Researcher: The target is a nucleoid-associated protein of the YbaB/EbfC family, from Nocardia: MNQAMDELEARANRTLNRLRDLADQMAEVRVRETSSDGAITVVVDGNGTLQDLTLSTAIAKLTPAEFERVLVGTAGRAAQRAFAERGDLVNAFNEELRE

The starting nanobody, numbered sequentially along its chain, is: DVQLVESGGGLVQAGGSLRLSCAASGFTFGIVVYYWGRQAPGKGREWVSGIVSSNGSTAYASSVKGRFTISRDNAKNTLYLQMNNLKPEDTALYYCVKTDLYYGVARGGVGALSYWGQGTQVTVSS

The predicted pose of the binder on its target:
């Protein structure tokens, strides 16, 4: 009984440490995406939350409607890449649990 | 429920200066780009200058860079455009725009909402 409980506690602690590591890795996800014309650069985190936005002089070549499309497209691509990176972290975590 | 009110336009001689203001009110969600656009008679709208509210990043059309300065007063929630060394080709209706960039759960992706002011006329005589 005591040896079985000690082994269960050790396994639980290893899983908690791996969950903590995953949470840290996910919190560190940052994806930078720049539009093809160079006008807009965005940074998103692992949830797709916008962290930063930078404009360049190339933005003045865009109409207001084009500006909106480029802005949304650039941020959308950044978010898609961030979600893919999160997926990779989860897959790696699951592989660690099998080991 | 976002409202944008421009002021400060008028008639000025070439080489003169004007300062445009845009008082913004209403809710802000996500990262915001404030910008000035302009529309000259018989022409399409063009992007003039913008500022990102969160980090102060700015950009200018090449035709106005060095002559125009965009700024924002957080306490007054007001966007400014200082226009120096004005030229007849700067004659246009100037309008401010607030573009909120956000991730929409119902949308399932990134979206943008743009709010437009009515505009203030700038006329530069030769």
């Amino acid at each position: 009984m005591n040896q079985a409980m000690d082994e269960l506690e050790a396994r639980a602690n290893r899983t908690l440490n791996r969950l903590r590591d995953l949470a840290d890795q996910m919190a560190e996800v940052r994806v930078r995406e720049t539009s093809s014309d160079g006008a807009i650069t965005v940074v998103v985190d692992g949830n797709g939350t916008l962290q930063d936005l930078t404009l360049s002089t190339a933005i003045a070549k865009l109409t207001p409607a084009e500006f909106e499309r480029v802005l949304v497209g650039t941020a959308g691509r950044a978010a898609q890449r961030a979600f893919a990176e999160r997926g990779d972290l989860v897959n790696a975590f699951n592989e660690e649990l099998r080991e | 429920d976002v409202q944008l009110v421009e002021s400060g336009g008028g008639l000025v001689q070439a080489g003169g200066s004007l300062r445009l203001s845009c008082a913004a009110s209403g809710f802000t969600f996500g990262i915001v780009v404030y910008y000035w656009g302009r529309q000259a008679p018989g022409k399409g709208r063009e992007w003039v200058s913008g500022i990102v509210s969160s980090n102060g990043s700015t950009a200018y059309a090449s035709s106005v860079k060095g002559r125009f300065t965009i700024s924002r007063d957080n306490a007054k929630n007001t966007l400014y455009l200082q226009m120096n060394n004005l030229k007849p080709e700067d004659t246009a209706l100037y309008y401010c725009v607030k573009t909120d960039l956000y991730y929409g759960v119902a949308r399932g992706g990134v979206g943008a909402l743009s709010y437009w002011g009515q505009g203030t006329q700038v006329t530069v005589s030769s």

Modeller: All structures and binding effects here are computed predictions, not laboratory measurements.

Researcher: The opening round is Val105→Lys in the binder's CDR3, where valine has no steady target contact. Suppose I claim it binds better than the starting design. Do you agree?

Modeller: I agree, it is predicted to bind better, and it becomes the template for further edits. Lysine makes no steady contact either. The binder's Tyr103 gains a hydrogen bond to the backbone of target Leu50 but leaves Phe83, and the binder's Leu101 leaves target Ala75. The benefit may come indirectly, through the loop's shape.

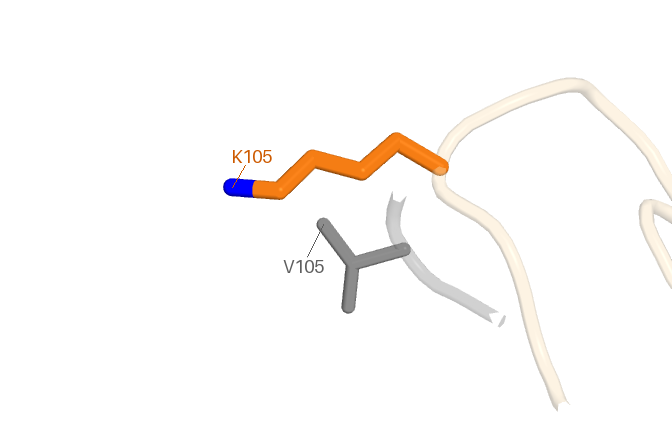
Val105→Lys, with no target residue close enough to draw; close-ups show old side chains gray, new ones orange and target residues blue. Dashes in these pictures mark polar contacts in a single prediction; the text counts only contacts that most of the models share.

Researcher: Next is Ala112→Leu in CDR3. Alanine rests against Glu68 in a target helix. Does the variant hold on as well as before?

Modeller: Yes, and even better in the prediction, so this is the new template. Leucine keeps Glu68 and also reaches target Val72, probably covering hydrophobic surface that alanine leaves open.

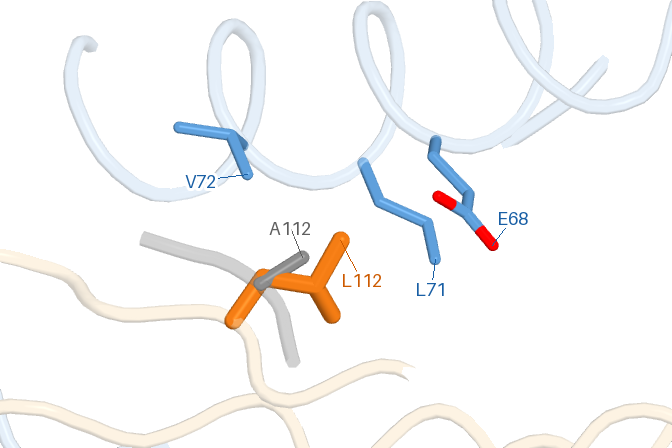
Ala112→Leu beside target Glu68, Leu71 and Val72.

Researcher: In CDR2, Ser57 hydrogen-bonds to the backbone of Leu55 in a target strand. How would binding shift with Ser57→Gln?

Modeller: The prediction is that it would not shift, so the template stays. Glutamine preserves the bond and adds packing against target Thr54 and Leu55, but contacts elsewhere come and go, perhaps offsetting that.

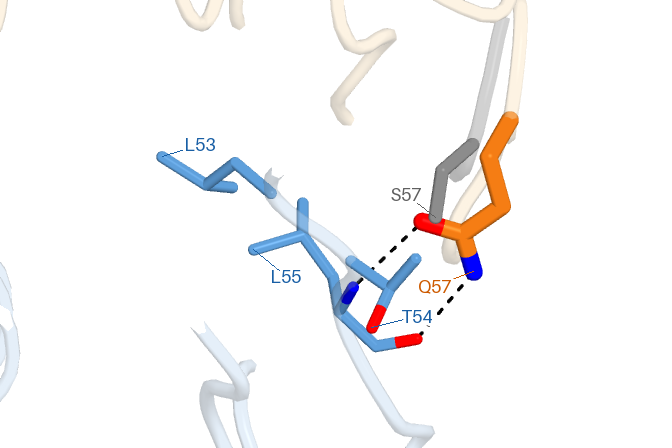
Ser57→Gln beside target Leu53, Thr54 and Leu55.

Researcher: Now pair Ser57→Gln with Ala106→Glu, at a CDR3 position with no steady contact. Can that out-bind the template?

Modeller: No, the prediction is a tie, and neither edit is kept. Glutamine behaves as before, while Glu106 finds no lasting partner, which may be why its charge matters little.

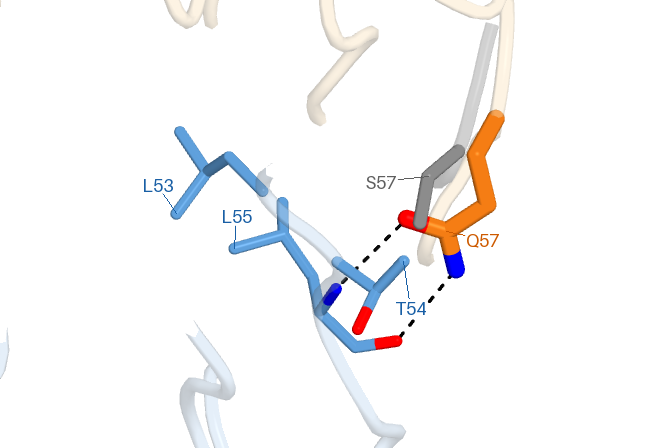
Ser57→Gln, from the paired variant, beside target Leu53, Thr54 and Leu55.

Researcher: Val32 in CDR1 also lacks a steady contact. Would Val32→Thr make a stronger or weaker candidate?

Modeller: Neither; it is modelled as equivalent and is not adopted. Threonine is similar in shape and likewise stays off the target, so its hydroxyl seems to have little to offer.

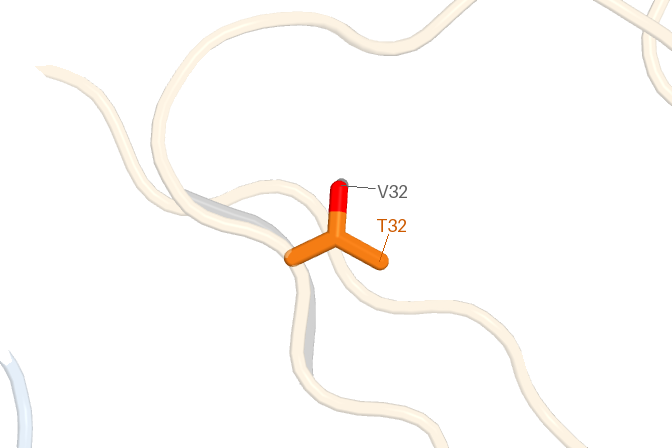
Val32→Thr, with no target residue near enough to draw.

Researcher: Take Ile51→Leu in CDR2 with Tyr103→Phe in CDR3. Ile51 only grazes target Leu55, while Tyr103 lies against target Gly48 and Phe83. Would you agree that the pair binds better?

Modeller: I disagree; it is predicted to bind worse. Leu51 still just brushes Leu55, and Phe103 keeps only Gly48. The binder's Leu101 and Val110 both lose target Val72. CDR3 may sit less snugly, but neither edit can be blamed alone.

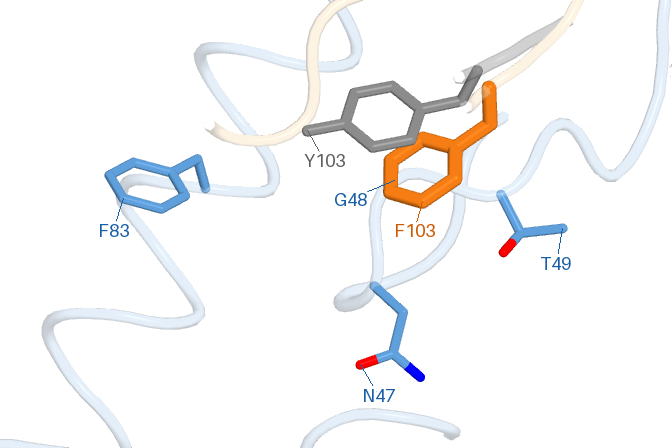
Tyr103→Phe beside target Asn47, Gly48, Thr49 and Phe83.

Researcher: Thr99 in CDR3 touches target Glu68. With Thr99→Leu, is the hold as good as before?

Modeller: Yes, just as good by prediction, so threonine stays. Leucine adds target Phe67, but the binder's Ser114 loses its hydrogen bond to Glu68. The extra packing and the lost bond may cancel.

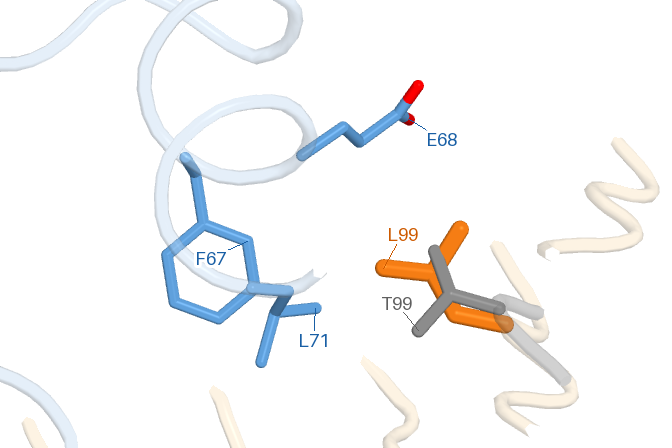
Thr99→Leu beside target Phe67, Glu68 and Leu71.

Researcher: Back to Ser57 and its bond to the target's Leu55 backbone. What would Ser57→Val do to binding?

Modeller: It is predicted to weaken. Valine leans on target Thr54, but the hydrogen bond is gone. A hydrocarbon side chain cannot satisfy a strand's polar backbone, which is the likely cost.

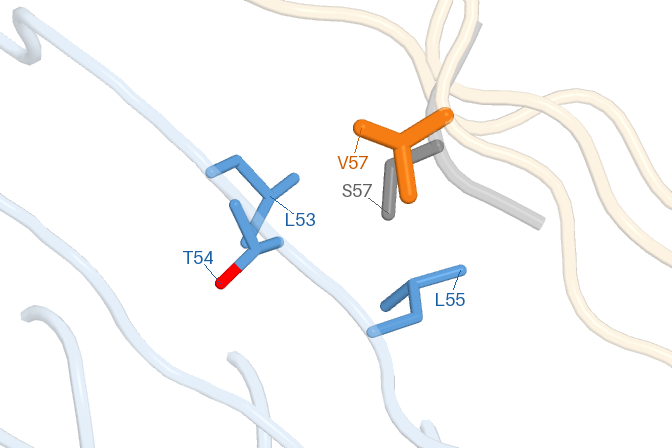
Ser57→Val beside target Leu53, Thr54 and Leu55.

Researcher: This round combines Ile31→Leu in CDR1 and Asn55→Thr in CDR2. Ile31 sits against target Leu50, Asp52 and Leu53; Asn55 hydrogen-bonds to Asp52 and the Leu53 backbone. Can the pair out-bind the template?

Modeller: No, it falls short in the prediction. Leu31 retains the same partners, whereas the shorter Thr55 loses both bonds and hardly reaches the strand. That makes threonine the likelier cause, though the edits are not separated.

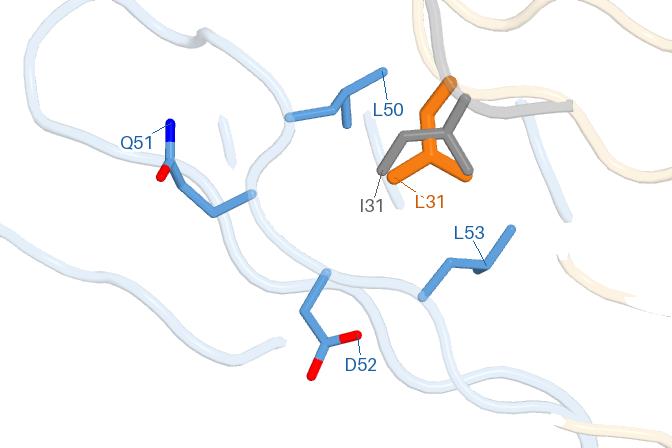
Ile31→Leu beside target Leu50, Gln51, Asp52 and Leu53.

Researcher: Val33 in CDR1 bridges the target's strand residue Leu53 and helix residue Phe67. Is Val33→Leu a stronger or weaker candidate?

Modeller: Far weaker, the prediction suggests. Leucine keeps Phe67 but loses Leu53, and the binder's Leu101 loses target Val72 and Ala75. Leucine branches farther from the backbone than valine, and that shape may fit poorly enough to unsettle CDR3.

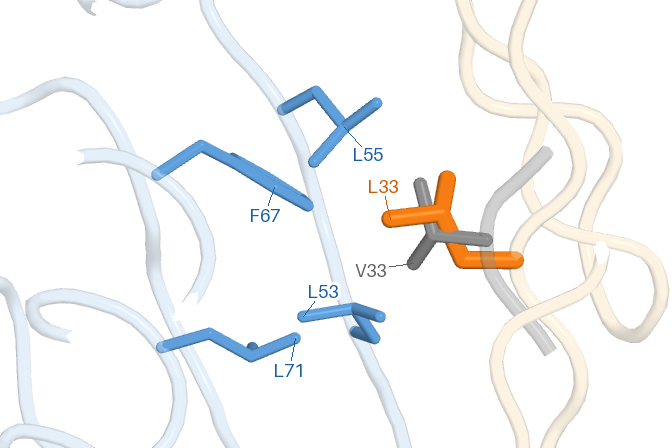
Val33→Leu beside target Leu53, Leu55, Phe67 and Leu71.

Researcher: Consider Ser57→Gln again, at the bond to target Leu55, with Tyr102→Trp in CDR3, where tyrosine skims target Leu50. If I claim this binds better, do you agree?

Modeller: Agreed, it is predicted to bind better, and both edits enter the template. Gln57 keeps the backbone bond and touches target Thr54, while Trp102 still only skims Leu50. Elsewhere, among other shifts, the binder's Leu112 gains target Leu71 and Thr99 trades target Glu68 for Phe67. Glutamine alone ties, which points to tryptophan or the combination, though tryptophan's own contacts do not explain the gain.

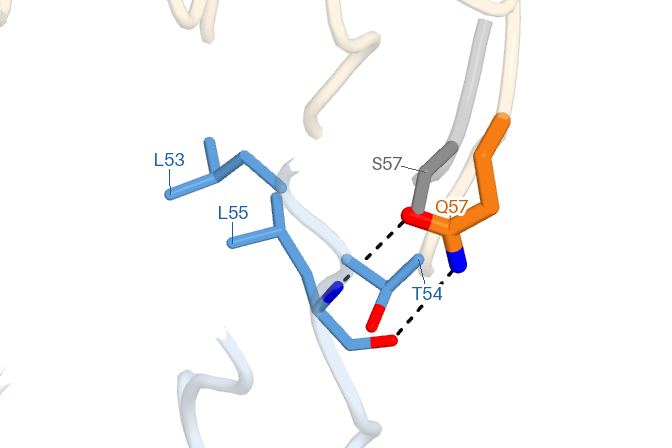
Ser57→Gln beside the target strand's Leu53, Thr54 and Leu55.

Researcher: Tyr103 now lies against target Gly48, Ala79 and Phe83. Does Tyr103→Leu hold on as well?

Modeller: Yes, it is expected to hold equally well, and tyrosine stays. Leucine keeps Gly48 and Ala79, exchanging Phe83 for target Val44 and Leu50. Hydrophobic packing seems to suffice here, without a ring or hydroxyl.

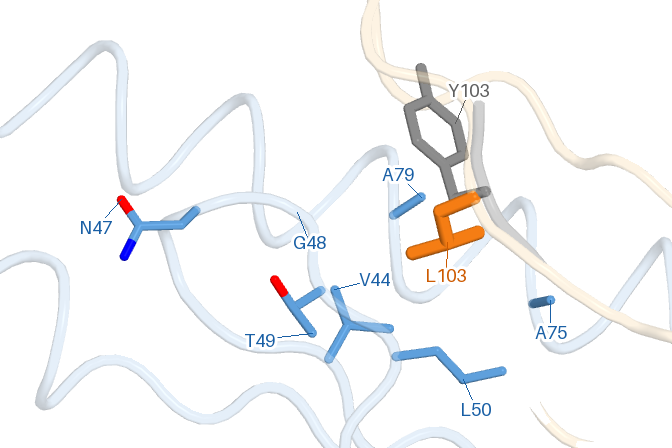
Tyr103→Leu beside target Val44, Gly48, Leu50 and Ala79.

Researcher: How would binding shift with Thr99→Val plus Leu113→Val in CDR3? Thr99 touches target Phe67, and Leu113 has no steady contact.

Modeller: It is predicted to weaken sharply. Val99 loses Phe67 and only grazes target Glu68 and Leu71, while Val113 stays off the target. Leucine is tolerated at 99, so the missing hydroxyl alone is an unlikely explanation. Either edit might disturb the loop's shape.

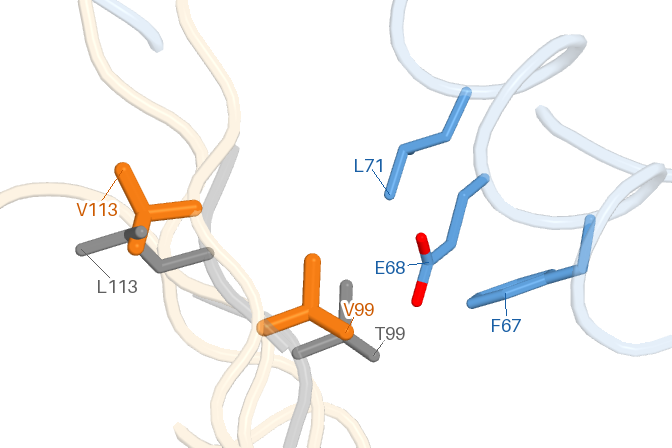
Thr99→Val and Leu113→Val, with target Phe67, Glu68 and Leu71.

Researcher: Leu112 is nestled against target Glu68, Leu71 and Val72. Can Leu112→Phe out-bind the template?

Modeller: No, it is predicted to fall far short. Phenylalanine touches the same residues, so the contacts do not explain it. Perhaps its rigid ring is too bulky for a space that leucine fills well.

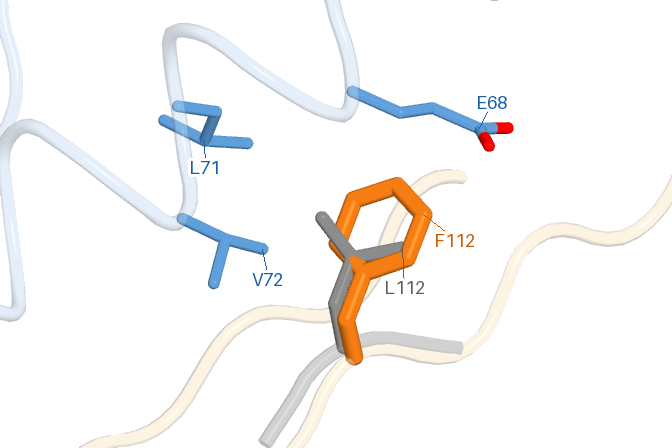
Leu112→Phe beside target Glu68, Leu71 and Val72.

Researcher: Gln57 touches target Thr54 and bonds to the Leu55 backbone. Would Gln57→Phe be stronger or weaker?

Modeller: Weaker, according to the prediction. The ring lies against Thr54 and Leu55, but the hydrogen bond disappears. As with valine, packing appears unable to replace it.

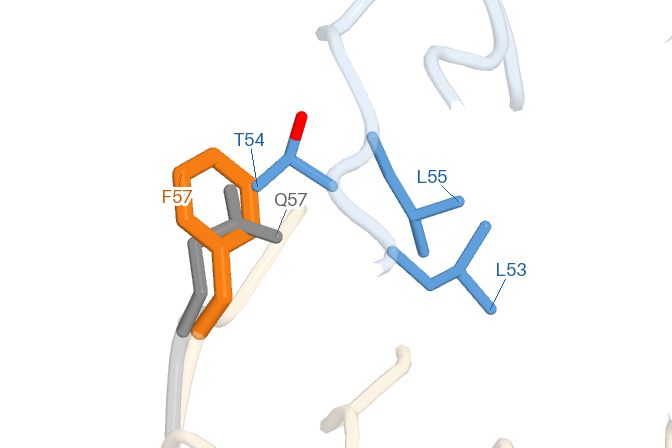
Gln57→Phe beside target Leu53, Thr54 and Leu55.

Researcher: Try Val33→Ile, against target Leu53 and Phe67, with Ala106→Glu, which starts out of contact. Would you agree that this binds better?

Modeller: I disagree; it is predicted to be about equal, and the template stands. Isoleucine keeps both partners and adds target Leu71, while Glu106 again makes no steady contact. Unlike leucine, isoleucine shares valine's beta branching, which may preserve the fit.

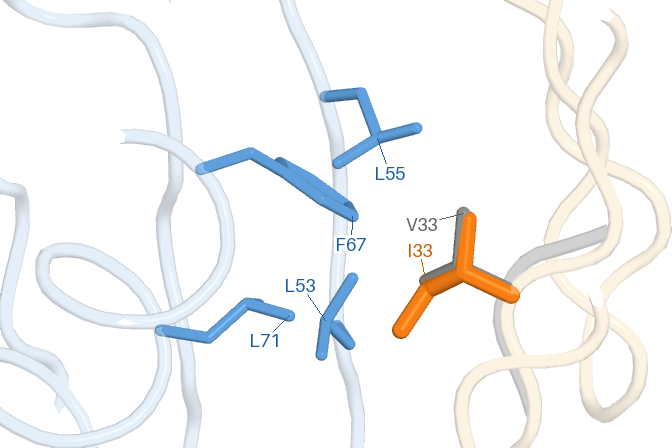
Val33→Ile beside target Leu53, Leu55, Phe67 and Leu71.

Researcher: Leu101 in CDR3 contacts target Leu50, Leu71 and Ala75. Does Leu101→Tyr maintain the hold?

Modeller: No, it is predicted to hold less well. Tyrosine exchanges Leu71 for target Val72, and the binder's Val110 loses Val72 and Ala75. The larger ring probably crowds its neighbour off the helix.

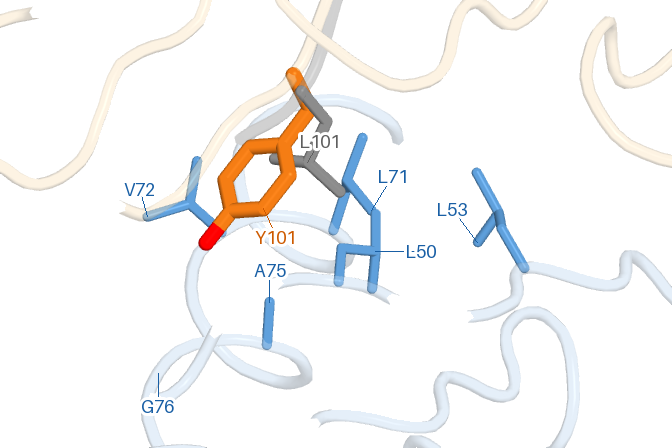
Leu101→Tyr beside target Leu50, Leu71, Val72 and Ala75.

Researcher: Tyr35 in CDR1 rests on target Phe67, and Tyr103 on target Gly48, Ala79 and Phe83. How would binding shift with Tyr35→Asp plus Tyr103→His?

Modeller: It is predicted to weaken greatly. No reliable binding pose emerges, so new contacts cannot be described. Both edits put more polar groups against hydrophobic surface, a plausible cause, but their shares are unknown.

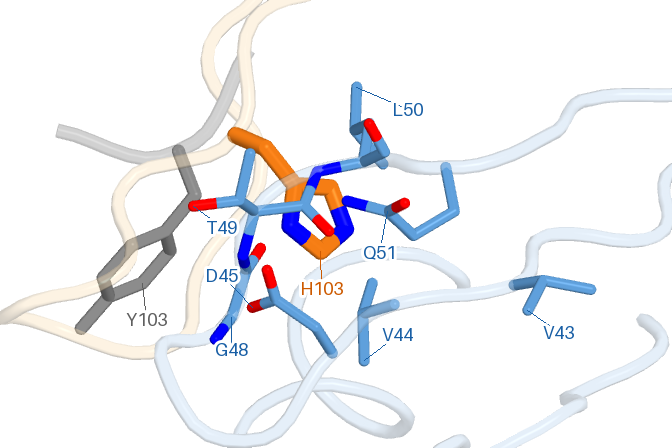
Tyr103→His, laid onto the template's pose, near target Val44, Gly48, Thr49 and Leu50.

Researcher: Which design comes out best overall?

Modeller: The one carrying Ser57→Gln, Tyr102→Trp, Val105→Lys and Ala112→Leu. It is predicted to bind far better than the start, with a confidently modelled interface.

Its sequence is: DVQLVESGGGLVQAGGSLRLSCAASGFTFGIVVYYWGRQAPGKGREWVSGIVSSNGQTAYASSVKGRFTISRDNAKNTLYLQMNNLKPEDTALYYCVKTDLWYGKARGGVGLLSYWGQGTQVTVSS

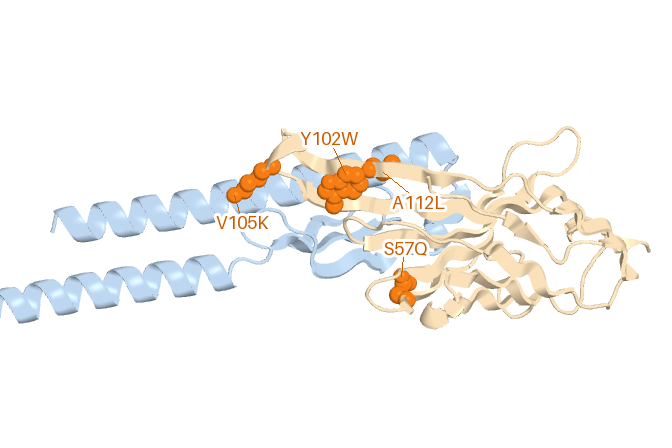
The final complex, with the target pale blue, the binder pale orange and side chains that differ from the start as orange spheres.

Researcher: What does this target want from a binder?

Modeller: The predictions favor well-fitted hydrophobic side chains against its helices and polar ones along its strand. On the binder, that means valine or isoleucine at 33 between target Leu53 and Phe67, and leucines at 101 and 112 against the helix bearing Leu71. Tyrosine or leucine suits 103, near target Ala79. Binder Ile31, Tyr35 and Val110 add packing, as do framework Arg45, Trp47 and Trp116 around target Ile59, Ala60 and Pro64.

For hydrogen bonds, they favor binder Asn55 and either serine or glutamine at 57 along the target's Asp52 to Leu55, while binder Ser114 meets target Glu68. Lys105, and probably Trp102, seem to help indirectly.

They disfavor rings at binder positions 101 and 112, leucine at 33 and nonpolar residues at 57. Paired edits also counsel caution about shortening Asn55, putting valines at 99 and 113, or making 35 and 103 more polar.